Side-chain changes in a minibinder against a DUF2969 protein

The target was a DUF2969 domain-containing protein from Limosilactobacillus, and the binder was a 94-residue miniprotein. All structures and binding outcomes described here were computed, and none was measured.

Target sequence: MSKKDKKVEVSVKDIERHNQPVQQIFIGDRLIGEVVTDNERFKAMLISNQSEFYVRSQEEGLEIVLQQYHLHQH

Starting binder: LDIEFERNGIRTRITLEENDNGEPVVFVFIRVHRPTSDREARRLVREGKRQGREVVRELGYRVKEIIIFVTRRGSGTLIIIVLIIMPANEPLNQ

Folding the sequences together gives this model.
């Protein structure tokens, strides 16, 4: 049984575009996804495949970006 | 599989998913709605790994690899334990 623990530090940068808060999600220097706040809705976007997901909070957006990042690595 | 529970302000969710290669993957999401110290974050990682390994064993799989994502902010902490799993019956030497 061979196991390797890989620890990945995630950083988040809060910006604003077109008067909408945007949470940019990074692994190292690489932008992997964003969570855009539009009114009372949140849209999570994965950069690699341009998938979009509507979520109920910024926290849910962060979760789905990281989950989808792992599931769909190419 | 989708298990969710909360204790002492720590919300845990455990799911089973499949990646693009058809491999089963267990996710353990740990969410705390407050900042955490380095020591508390390490403790949460250890507990999340234990919980994930237990679920994997109950499913009849073994753990191939563990990847840990940690995001800490002033508003909260999110830890994701990713367990890439494989059937427990496969021989190590093929």
């Amino acid at each position: 049984m061979s196991k390797k623990d890989k620890k990945v530090e995630v950083s988040v940068k809060d910006i604003e575009r077109h008067n909408q808060p945007v949470q940019q999600i990074f692994i190292g220097d690489r932008l992997i996804g964003e969570v855009v706040t539009d009114n009372e809705r949140f849209k999570a976007m994965l950069i690699s495949n341009q998938s979009e997901f509507y979520v109920r909070s910024q926290e849910e957006g962060l979760e789905i970006v990281l989950q989808q990042y792992h599931l769909h690595q190419h | 599989l989708d298990i969710e529970f909360e204790r002492n302000g720590i919300r845990t969710r455990i799911t089973l998913e499949e990646n693009d290669n058809g491999e089963p993957v267990v996710f353990v999401f740990i969410r705390v709605h407050r900042p955490t110290s380095d020591r508390e974050a390490r403790r949460l990682v250890r507990e999340g790994k234990r919980q994930g390994r237990e679920v994997v064993r109950e499913l009849g799989y073994r753990v191939k690899e563990i990847i840990i994502f940690v995001t800490r902010r002033g508003s909260g902490t999110l830890i994701i334990i990713v367990l890439i799993i494989m059937p427990a019956n496969e021989p190590l030497n093929q």

The site had two parts. A target strand running from Asp5 toward Asp14 paired with the binder's fourth strand through backbone hydrogen bonds. Beside it, a target helix presented Glu59, Leu62, Glu63, Leu66, Gln67, His70 and Leu71 to the binder's sheet.

Variant 1. R62V replaced a binder loop arginine that had no lasting contact with the target. Where this change was made, predicted affinity was preserved. Valine also stayed clear of the target, and binder Ile67 lost its packing against target Lys6 at no evident cost. The starting design was retained.

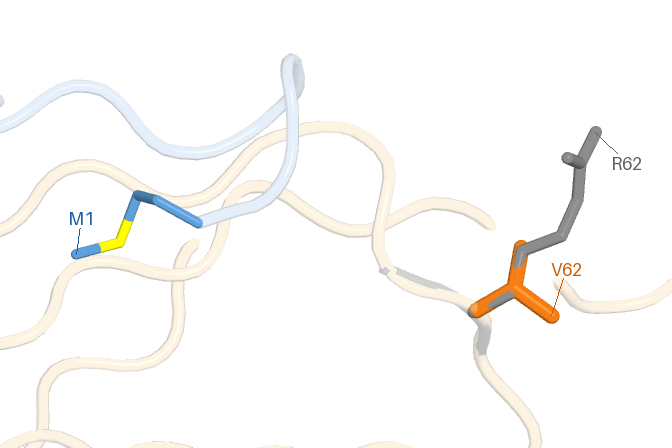
R62V is shown with target Met1, with the old side chain in gray, the new one in orange and the target in blue. In every panel, a dashed line is a polar contact in that particular model; the description keeps to bonds found in a majority of the models.

Variant 2. I84L altered a residue in the binder's fifth strand that rested against target His70. Compared with the best design so far, the variant was predicted to bind more weakly, and it was set aside. Leucine only grazed His70. Since the two side chains are isomers, branching probably mattered more than size.

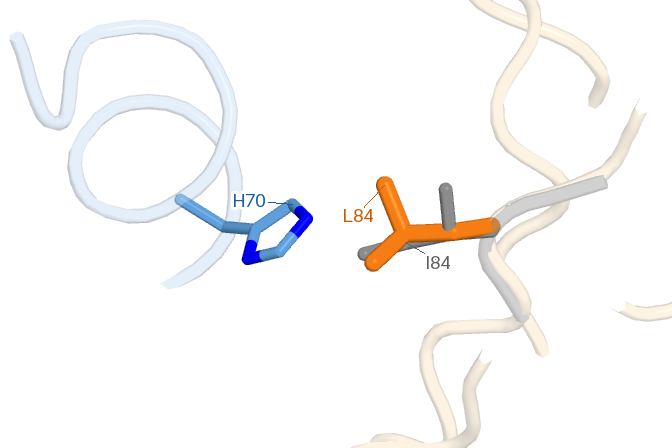
I84L is shown with target His70.

Variant 3. H33Q and E65D changed a binder loop histidine that brushed target Glu59 and a fourth-strand glutamate that brushed target Lys4. The pair amounted to a neutral change for modelled binding and was not kept. Neither new residue held a contact, suggesting that the original ones had contributed little.

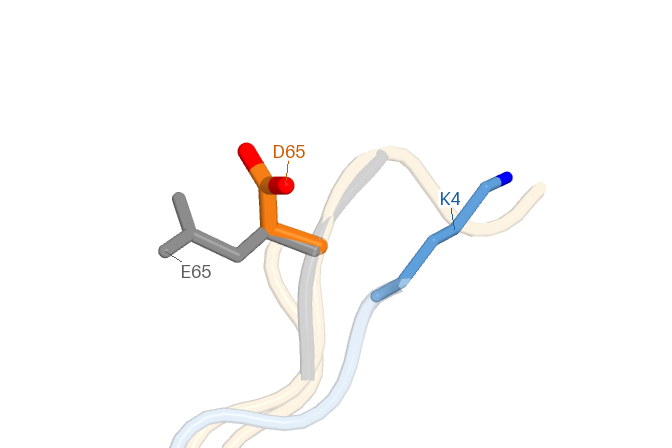
E65D is shown with target Lys4.

Variant 4. R53W replaced an arginine in the binder's first helix that did not steadily engage the target. With this change, computed affinity held level, and arginine stayed. Tryptophan found no lasting partner either, so its large ring presumably added little to the interface.

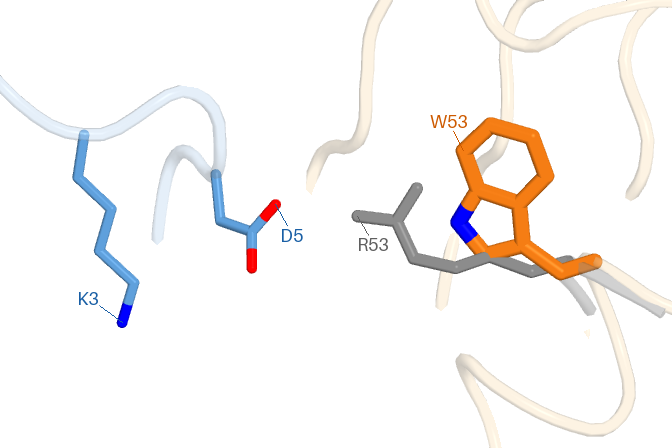
R53W is shown with target Lys3 and Asp5.

Variant 5. R62I again replaced the binder's unengaged loop arginine. The variant and the best design so far were predicted to bind about equally, and the change was dropped. Like valine, isoleucine formed no stable contact, which probably explained the position's tolerance.

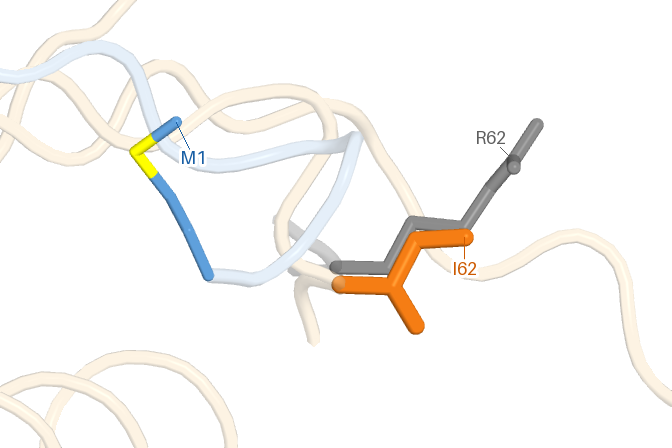
R62I is shown with target Met1.

Variant 6. H33N came together with F69L. Binder His33 had grazed target Glu59, while Phe69, on the fourth strand, had packed among target Val8, Val10, Ile27, Leu66 and Tyr69. The pair was an upgrade to predicted binding, and both changes were carried forward. Asn33 still grazed Glu59. Leu69 kept Val8, Val10 and Leu66 but exchanged Ile27 and Tyr69 for target His70, and binder Ile67 gained packing against Val8 and His70. However, binder Val70 lost its backbone hydrogen bonds to Val8 and Val10, and binder Thr71 left target Leu62. Leucine may have fitted better between the target's strand and helix, but neither change was tested alone.

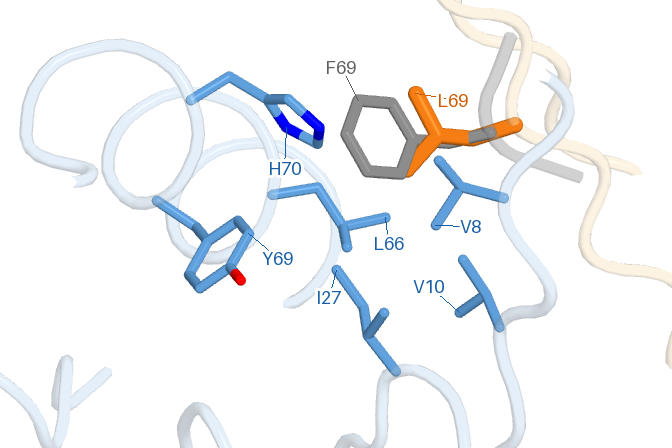
F69L is shown with target Val8, Val10, Ile27, Leu66, Tyr69 and His70.

Variant 7. E18F and N21H altered binder residues that lightly touched target Leu71 and His74, respectively. Where both were made, predicted affinity was essentially unchanged, and neither was kept. The new rings remained just as peripheral, perhaps too exposed to help, and binder Leu69 lost contact with target Leu66.

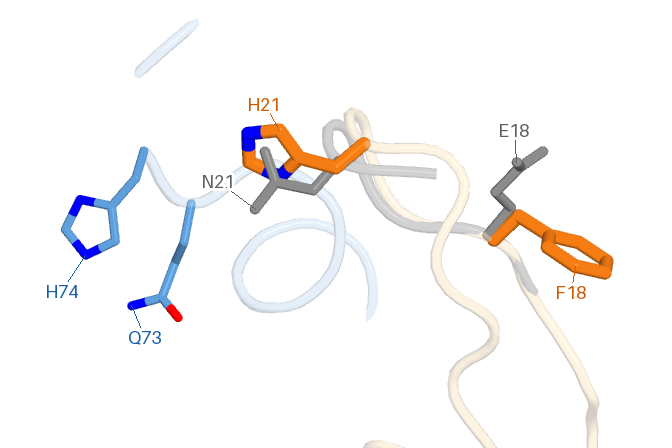
N21H and E18F are shown with target Gln73 and His74.

Variant 8. R73T replaced a fourth-strand binder arginine that lay against target Val12 and formed a salt bridge with target Asp14. Against the best design so far, the variant was predicted to bind more tightly, and it took that place. Threonine kept Val12 and gave up the salt bridge. Binder Thr71 regained target Leu62, and binder Ser75 formed a hydrogen bond to target Glu59. A short, beta-branched residue suits a strand and may have helped its neighbors settle.

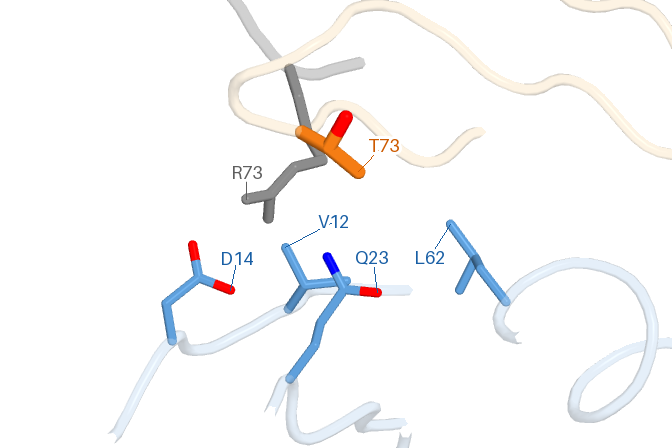
R73T is shown with target Val12, Asp14, Gln23 and Leu62.

Variant 9. G74S added a side chain at a binder loop position with no persistent target contact. The change was neutral for computed binding and was not adopted. Serine likewise held no contact, so its hydroxyl apparently offered the target nothing.

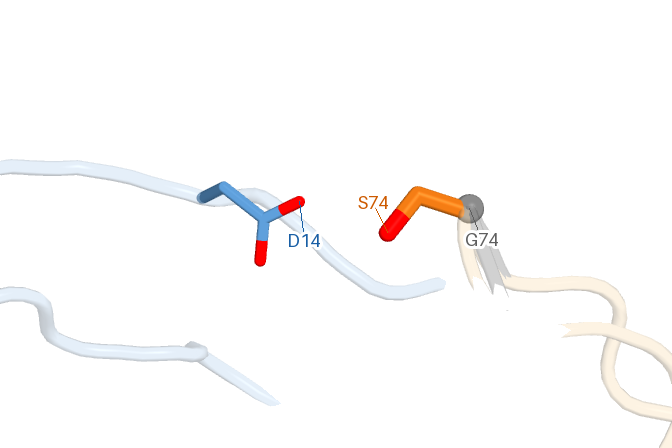
G74S is shown with target Asp14.

Variant 10. K49G removed a lysine in the binder's first helix that formed a salt bridge with target Asp5. With glycine there, predicted affinity slipped, and lysine was retained. Glycine had no lasting target contact. Loss of the charge pair was the likely cause, although glycine can also destabilize a helix.

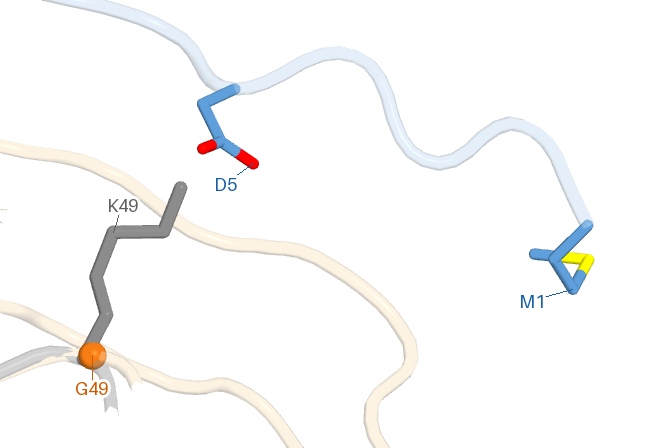
K49G is shown with target Met1 and Asp5.

Variant 11. T73D replaced the binder threonine lying against target Val12. This variant was expected to bind more weakly than the best design so far, so threonine stayed. Aspartate made no stable contact. Binder Thr71 and Ser75 parted from target Leu62 and Glu59, although binder Arg31 gained a hydrogen bond to the Glu59 backbone. A carboxylate probably suited neither the nonpolar Val12 nor the nearby target Asp14.

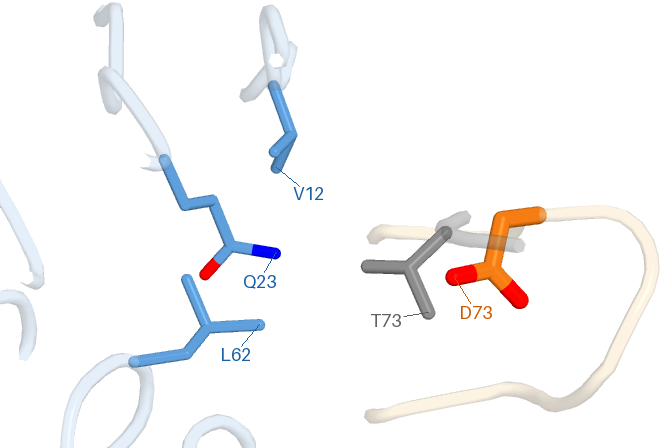
T73D is shown with target Val12, Gln23 and Leu62.

Variant 12. I68W enlarged a fourth-strand binder residue that packed against target Asp5 and Lys7 and paired with the backbone of Lys6 and Val8. It counted as a neutral change for predicted binding and was not kept. Tryptophan preserved the pairing and the Lys7 contact and hydrogen-bonded to Asp5. That gain may have been offset as binder Arg31, Leu69 and Thr71 lost packing against target Glu59, His70 and Leu62, respectively.

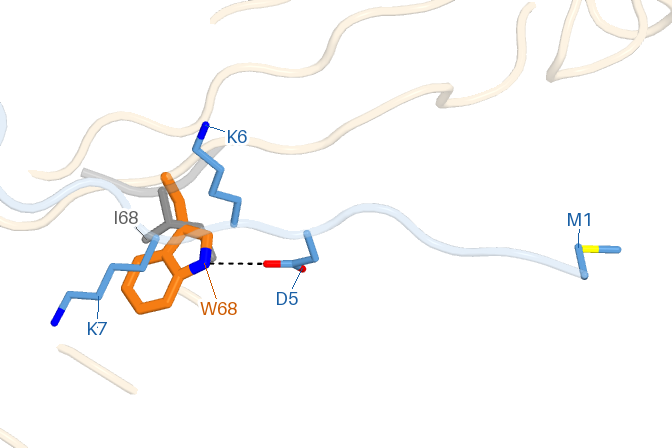
I68W is shown with target Met1, Asp5, Lys6 and Lys7.

Variant 13. F27L was combined with T73H. Binder Phe27, on the third strand, had covered target Gln67, His70 and Leu71, while Thr73 had touched target Val12. Where both changes were made, predicted affinity fell steeply, and both were discarded. Leu27 reached only Gln67. His73 packed against Val12 and target Gln23 and hydrogen-bonded to Asp14 and Gln23, while binder Ser75 lost its bond to target Glu59. This variant alone could not separate the two effects.

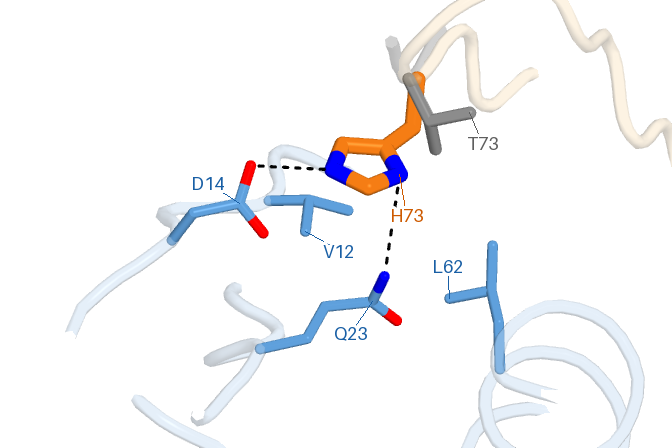
T73H is shown with target Val12, Asp14, Gln23 and Leu62.

Variant 14. F27L by itself removed the same binder ring from target Gln67, His70 and Leu71. Relative to the best design so far, the variant was predicted to bind far more weakly, and phenylalanine stayed. Leucine again touched only Gln67, probably because it could not span the helix surface as the ring had. F27L was thus sufficient for a large loss, and the effect of T73H remained uncertain.

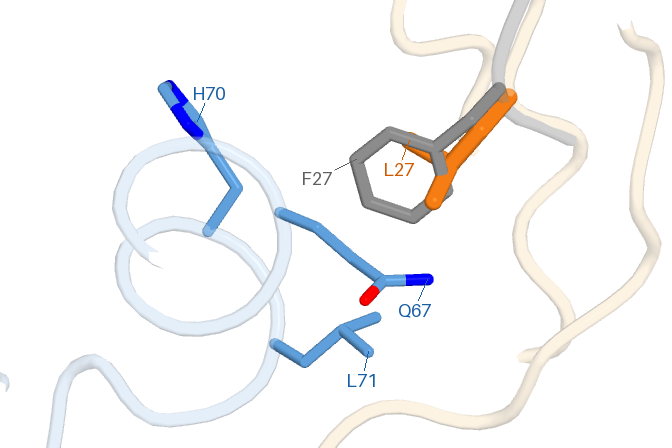
F27L is shown with target Gln67, His70 and Leu71.

Variant 15. N21S and T71R changed a binder loop asparagine with no steady partner and a fourth-strand threonine lodged against target Val10 and Leu62. Together they were a severe downgrade to modelled binding and were rejected. Ser21 remained unengaged, while Arg71 left both partners for target Val12. Binder Thr73 lost Val12, and Ser75 lost target Glu59. A long, charged residue in a nonpolar patch was the likelier cause, though it was not isolated.

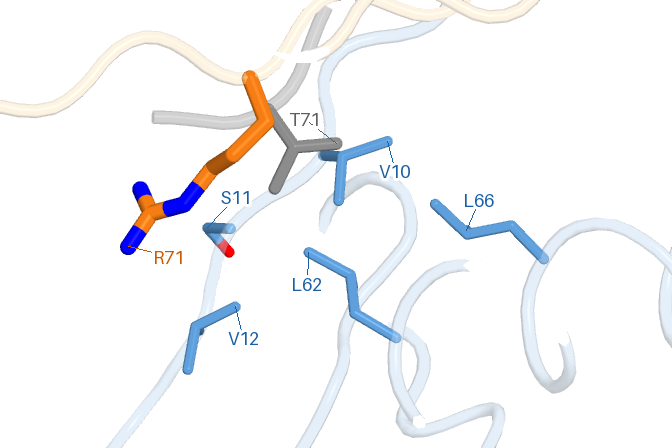
T71R is shown with target Val10, Ser11, Val12, Leu62 and Leu66.

Variant 16. T71V exchanged a hydroxyl for a methyl group on the binder threonine that touched target Val10 and Leu62. Where this change was made, predicted affinity climbed, and valine was kept. It packed against target Val10 and Ser11. Binder Thr77 and Ile79 gained packing against target Glu59, with Thr77 also forming a hydrogen bond. Meanwhile, binder Phe27, Thr73 and Ser75 lost target His70, Val12 and Glu59, respectively. Valine probably suited the nonpolar surroundings, although the wider rearrangement may also have contributed.

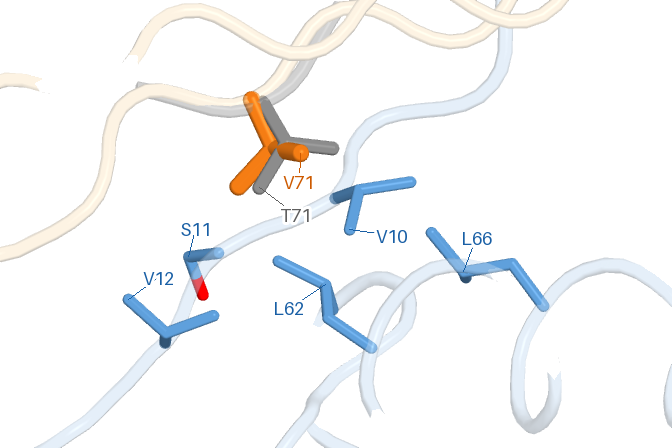
T71V is shown with target Val10, Ser11, Val12, Leu62 and Leu66.

The best design overall carried H33N, F69L, T71V and R73T. It was predicted to bind far better than the start, and its interface was modelled with confidence.

Final binder: LDIEFERNGIRTRITLEENDNGEPVVFVFIRVNRPTSDREARRLVREGKRQGREVVRELGYRVKEIIILVVRTGSGTLIIIVLIIMPANEPLNQ

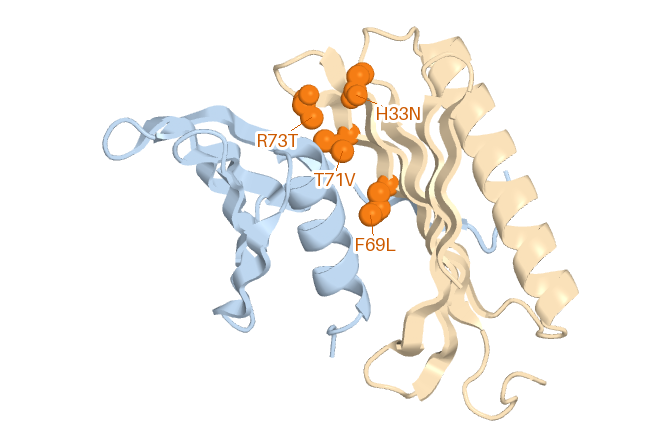
The final complex is shown with the target in pale blue, the binder in pale orange and the side chains that differ from the start as orange spheres.

Along the target strand, the predictions favored backbone pairing through binder positions 66 and 68, with Lys49 opposite target Asp5. They also favored compact side chains on the fourth strand: valine at 71, threonine at 73 and leucine at 69, the last tested only alongside H33N. Aspartate at 73 was disfavored, as probably was arginine at 71.

Along the target helix, the predictions strongly favored phenylalanine over leucine at binder position 27, facing target Gln67 and Leu71. In the final model, binder Arg11 and Arg31 also paired with target Glu63, and binder Ile79, Ile81 and Leu83 supplied nonpolar packing. That packing had initially come from positions 78, 80, 82 and 84, suggesting that the fifth strand had shifted, so the early preference for isoleucine at 84 might not carry over. Changes at the binder's peripheral positions 53, 62 and 74 offered no predicted benefit.